# Mutating a minibinder against a Micromonospora DUF6194 protein

The target is a DUF6194 domain-containing protein from Micromonospora.

Target sequence: MAFDTAPPPPTADDFAERIRALPDVAVVVADEASGAPEVAWGWRFFYVGPDRRLPFATLGESDMTGYDEESRLHRPGVFRLNLDLGRREFERVVGYPPARFADHRASIDFAVLDELLPNPLYGSAGWASVLNPGPRSLAEVERLIAYAHRRARHRRGSARDRSAP

Starting minibinder: MDINKIKFKLIFVAGDLIFLKDVETGDEFAAQIIYNKGYYAKLSLLQPGKPPKYVAIMTLEELEELFKKNGIDYDVRKIVR

All structures and outcomes here are computed predictions, and none has been tested by experiment.

Round 1. The first mutations are A14P and R81L. The binder's Ala14, in its first strand, rests on target Phe45, while its terminal Arg81 forms a salt bridge with target Asp84, near the like charges of Arg151 and Arg155. When modeled, the pair appears to impair binding, so the starting sequence remains the working design. The variant cannot be placed reliably on the target. Proline may disrupt the strand's hydrogen bonding, but its effect cannot be separated from losing the salt bridge.

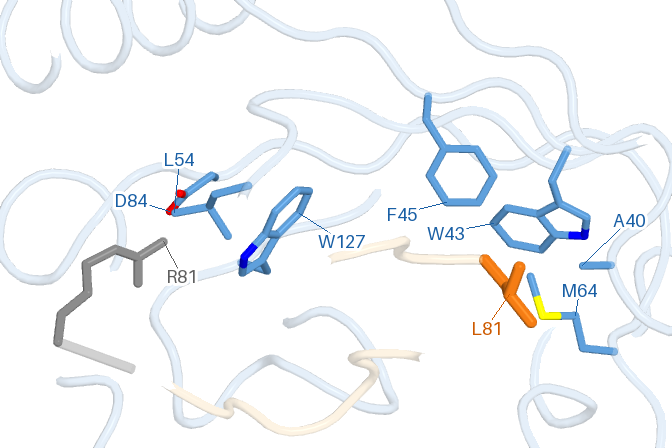
R81L laid onto the earlier design's pose, with the old side chain gray, the new one orange, and target residues including Phe45 and Asp84 blue. These views use one predicted model apiece and draw its polar contacts as dashes; the text follows the consensus of the predictions, so the two can differ.

Round 2. I11L changes a first-strand binder residue that lies against target Pro37. With leucine in place, predicted binding is weaker than for the working design, and Ile11 stays. No dependable pose emerges. The two side chains are equal in size, so the loss may reflect shape, or isoleucine's greater preference for strands.

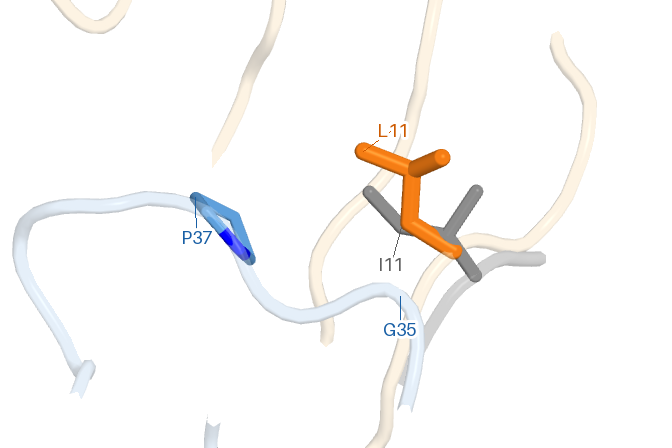
I11L beside target Gly35 and Pro37.

Round 3. F19I alters the binder's second strand, where Phe19 sits against target Pro37, Val39 and Ala40. Against the working design, it likely loses on binding by a wide margin and is dropped. The model cannot settle on a placement. A shorter, branched side chain probably cannot cover this nonpolar patch as a flat ring does.

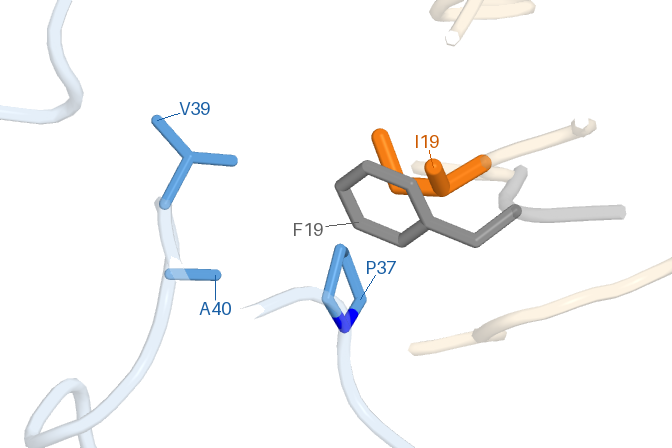
F19I with target Pro37, Val39 and Ala40.

Round 4. F19W puts a larger ring at the same binder position, facing target Pro37, Val39 and Ala40. This variant is predicted to be a weaker binder than the working design, so Phe19 remains. Its pose is uncertain, but the loss is smaller than with isoleucine, suggesting that an aromatic face helps even when its size is a poor match.

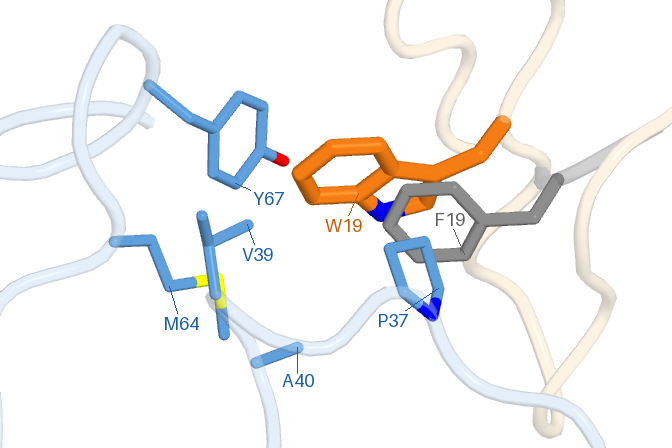
F19W among target Pro37, Val39, Ala40, Met64 and Tyr67.

Round 5. L46M replaces a binder loop leucine that touches both Pro37 and Tyr67 of the target. In the model, the mutation appears to weaken binding, and it is set aside. There is no trustworthy complex to inspect. Methionine is also hydrophobic, but its flexible, unbranched chain may fill this space less snugly.

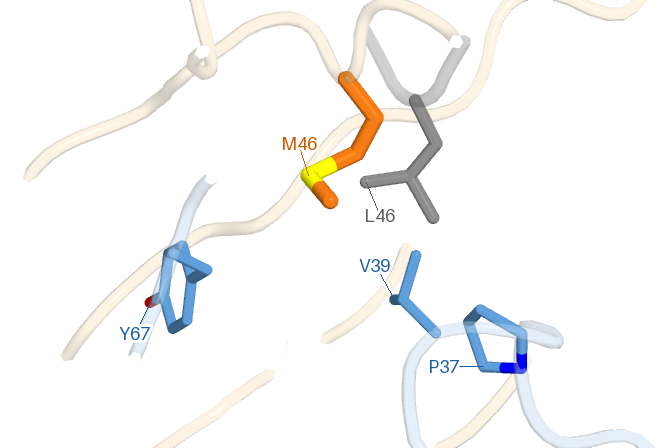
L46M near target Pro37, Val39 and Tyr67.

Round 6. I33V and S44N change the binder's third and fourth strands, where Ile33 grazes target Tyr122 and Ser44 grazes target Tyr67. With both in place, computed binding is weaker than for the working design, and neither is kept. The variant has no clear placement, and such light original contacts do not explain the loss.

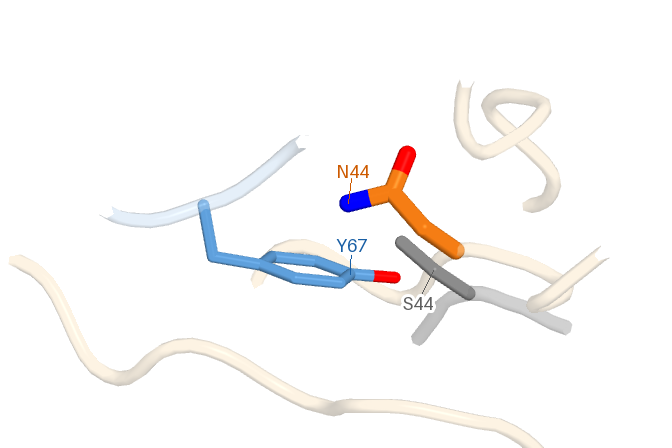
S44N beside target Tyr67.

Round 7. Y39W comes with K78G. The binder's Tyr39, in the fourth strand, only just reaches target Ala125, and its Lys78 sits near another positive charge, target Arg53. Against the working design, the pair likely wins on binding by a large margin, and both mutations are carried forward. Trp39 lies against target Ser124 and Ala125, Gly78 brushes target Leu54, and binder Ser44 gains a hydrogen bond to target Tyr67. The broader ring, relief from charge repulsion, or both could account for the gain.

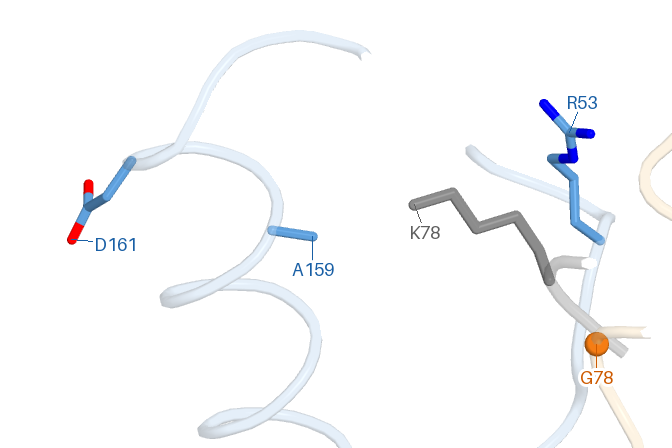
K78G with target Arg53, Ala159 and Asp161.

Round 8. A30K and Y35R put two positive charges on the binder's third strand, where Ala30 meets target Tyr67 and Tyr35 meets target Ser124. The variant is predicted to be a far weaker binder than the working design and is discarded. No reliable pose is found. A long, charged lysine may not fit where alanine tucks against the target's ring, though the arginine could also contribute.

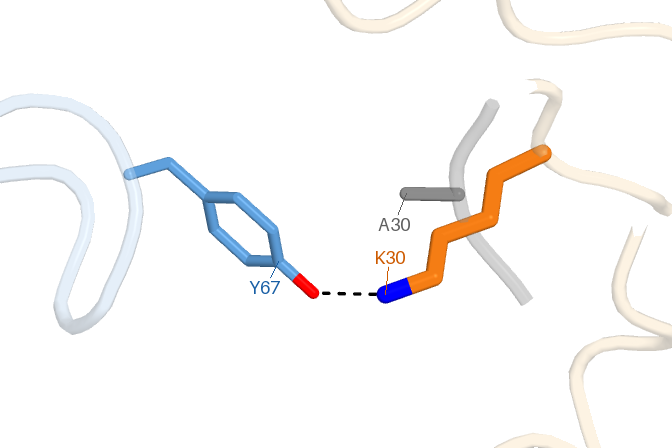
A30K next to target Tyr67.

Round 9. L17G and F19V shrink two residues in the binder's second strand. Leu17 leans on target Tyr67, and Phe19 covers target Pro37, Val39 and Ala40. Modeled together, they appear to impair binding severely, and neither is adopted. The binder's position becomes uncertain. Both mutations remove nonpolar surface, and glycine may also loosen the strand, so the blame could be shared.

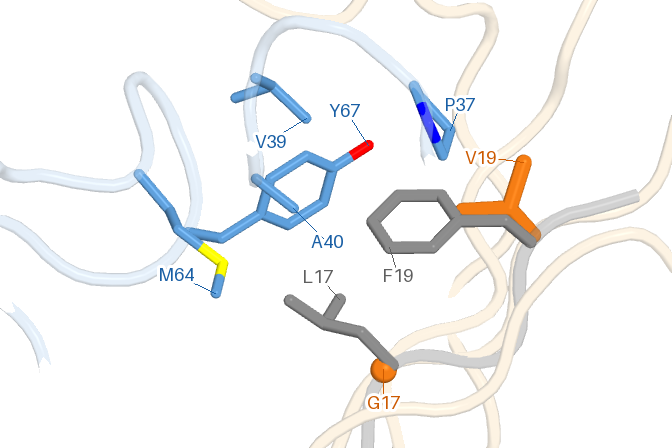
F19V and L17G laid onto the earlier design's pose, with target Pro37, Val39, Ala40, Met64 and Tyr67.

Round 10. Y35L and D75Y change binder Tyr35, which rests on target Ser124, and binder Asp75, which skims target Arg53. With these in place, binding is expected to be weaker than for the working design, which stays as it is. Leu35 and Tyr75 keep similar contacts, but binder Ile11 loses its packing against target Pro37, and binder Ser44 its hydrogen bond to target Tyr67. The cost may come from a shift in how the binder sits.

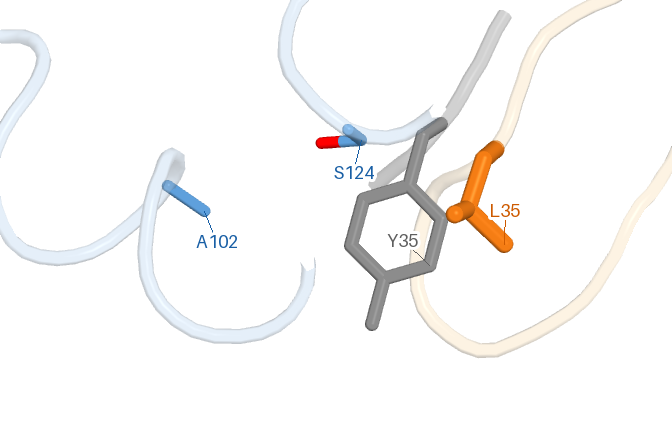
Y35L with target Ala102 and Ser124.

Round 11. F19Y adds a hydroxyl to the binder ring that covers target Pro37, Val39 and Ala40. Against the working design, it likely loses heavily on binding, and Phe19 is retained. The model offers no convincing pose. The hydroxyl may crowd the patch or be buried without a partner, which would fit with the other substitutions in pointing to a closely fitted, nonpolar site.

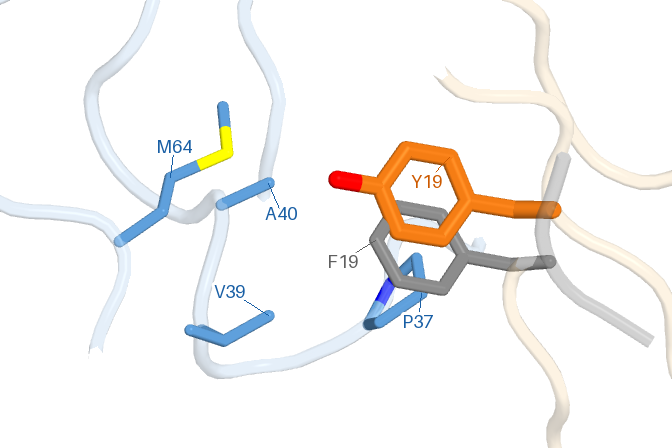
F19Y facing target Pro37, Val39, Ala40 and Met64.

Round 12. L46N puts a polar amide where the binder's leucine contacts target Pro37 and Tyr67. Set against the working design, this variant is a weaker binder in the prediction and is not kept. Asn46 only brushes Tyr67, and other contacts rearrange: binder Phe19, for example, trades target Ala40 for Tyr67. Together with the methionine result, this suggests that the site favors both leucine's nonpolar character and its shape.

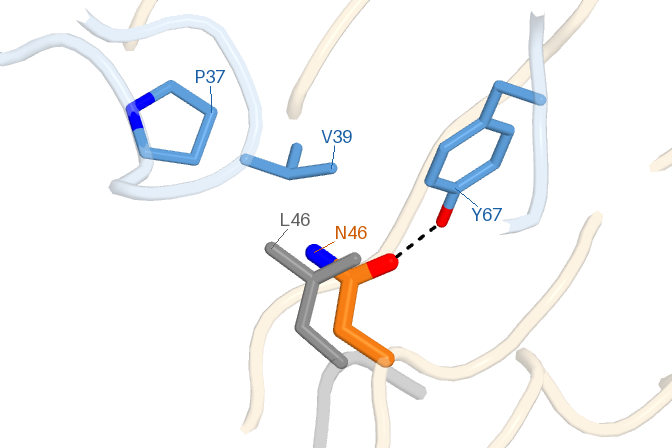
L46N near target Pro37, Val39 and Tyr67.

Round 13. I11D and I79E turn two binder isoleucines into acids. Ile11 contacts target Pro37, while Ile79, in the binder's tail, contacts target Tyr122. The modeled pair appears to damage binding greatly, so both isoleucines stay. No credible arrangement of the complex results. Pulling charged groups out of water to face these rings is probably costly, although neither mutation is tested alone.

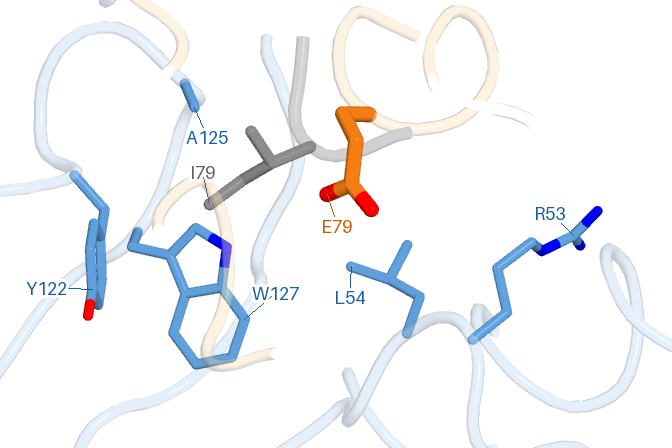
I79E among target Arg53, Leu54, Tyr122, Ala125 and Trp127.

Round 14. G78A adds a methyl group to the binder glycine that lightly touches target Leu54. With alanine in place, predicted binding is stronger, and this variant becomes the working design. Ala78 makes only glancing contact with target Arg53 and Leu54, but its neighbor Ile79 now settles against Leu54. Alanine may steady the tail without bringing back the original lysine's charge.

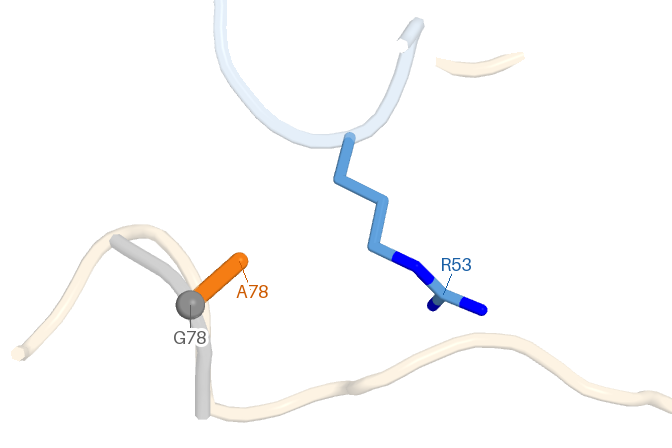
G78A beside target Arg53.

Round 15. G15V adds a side chain in the loop between the binder's first two strands, where glycine scarcely reaches target Phe45. Against the working design, it likely wins on binding by a wide margin and is carried forward. Val15 nestles against target Pro55, Tyr122 and Trp127, and filling this hydrophobic pocket is the probable reason for the gain. Elsewhere, binder Glu28 replaces Ile11 against target Pro37, binder Ile79 trades target Leu54 for Ala125, and binder Ser44 loses its hydrogen bond.

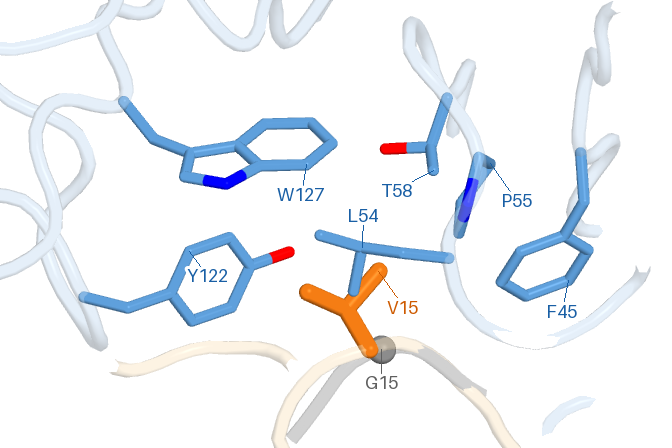
G15V with target residues including Phe45, Pro55, Tyr122 and Trp127.

Round 16. V15H and L17V change the binder valine facing target Pro55, Tyr122 and Trp127, and the binder leucine on target Tyr67. The variant is predicted to be a much weaker binder than the working design and is dropped. His15 keeps valine's partners and adds target Phe45, while Val17 leaves Tyr67 and just grazes Tyr122. Burying a polar histidine, shortening the leucine, or both may be responsible; touching more residues need not mean a better fit.

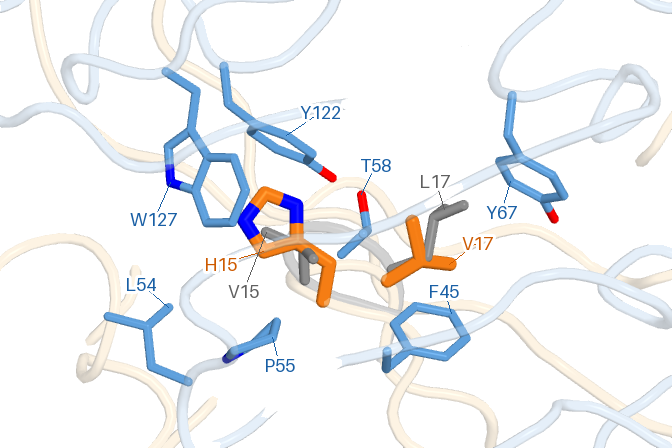
V15H and L17V with target residues including Phe45, Pro55, Tyr67, Tyr122 and Trp127.

Round 17. I11S returns to binder Ile11, which by now only skims target Ser34, Gly35 and Pro37. In the model, it appears to leave binding about the same, and the working design keeps isoleucine. Ser11 still brushes Ser34 and Gly35, with some contacts gained and others lost elsewhere. Leucine fared worse while this position was pressed against Pro37, so the tolerance may reflect its more peripheral role since G15V.

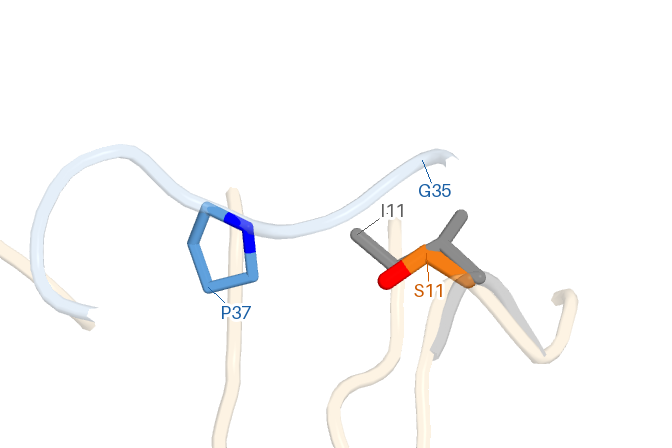
I11S beside target Gly35 and Pro37.

Round 18. I79Y places an aromatic ring where binder Ile79 meets target Tyr122 and Ala125. With tyrosine in place, computed binding is weaker than for the working design, so Ile79 stays. Tyr79 touches the same target residues, leaving the loss unexplained by the contacts.

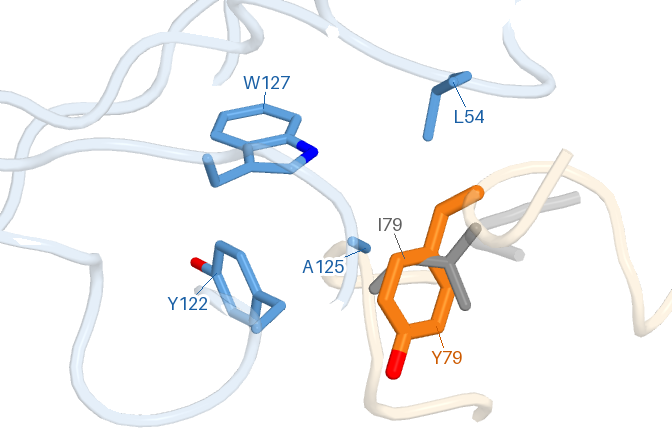
I79Y with target Leu54, Tyr122, Ala125 and Trp127.

The best design overall is the one from round 15, which differs from the start by G15V, Y39W and K78A. It is predicted to bind far better than the starting design, and its interface is modeled with confidence.

Final minibinder: MDINKIKFKLIFVAVDLIFLKDVETGDEFAAQIIYNKGWYAKLSLLQPGKPPKYVAIMTLEELEELFKKNGIDYDVRAIVR

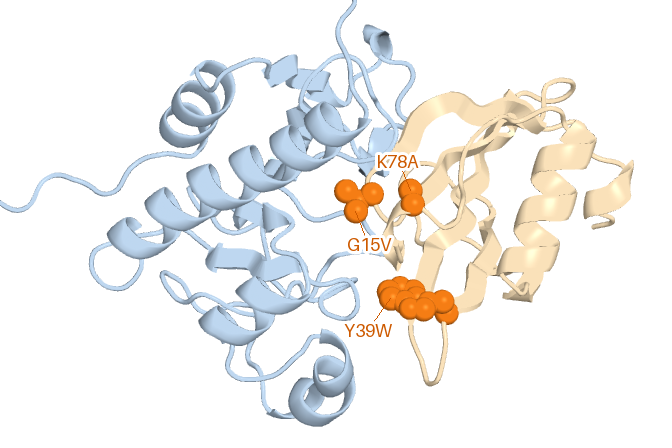
The whole final complex, with the target pale blue, the binder pale orange, and side chains that differ from the start as orange spheres.

For this target, the predictions favor closely fitted nonpolar side chains. Binder position 19 prefers phenylalanine over target Pro37, Val39 and Ala40, with isoleucine, tryptophan and tyrosine each faring worse. Position 46 prefers leucine against target Pro37 and Tyr67. Valine at position 15, facing target Pro55, Tyr122 and Trp127, gives the largest predicted gain from a single mutation. Around these, binder Leu17, Ala30 and Pro52 meet target Tyr67, and binder Phe12 and Ala14 meet target Phe45, though none of these is tested alone.

Toward the binder's tail, the predictions favor alanine over glycine at position 78 and isoleucine over tyrosine at 79. They also favor tryptophan at 39, against target Ser124 and Ala125, combined with removing the lysine near target Arg53. In the final model, that arginine forms a salt bridge with binder Asp75, and its backbone makes a hydrogen bond with binder Tyr74.

The predictions argue against polar groups at binder positions 19 and 46, and against assuming that a similar side chain will serve there. Paired mutations add more tentative warnings about proline or glycine in the contacting strands, shortening Leu17, and placing charges against the target's nonpolar rings.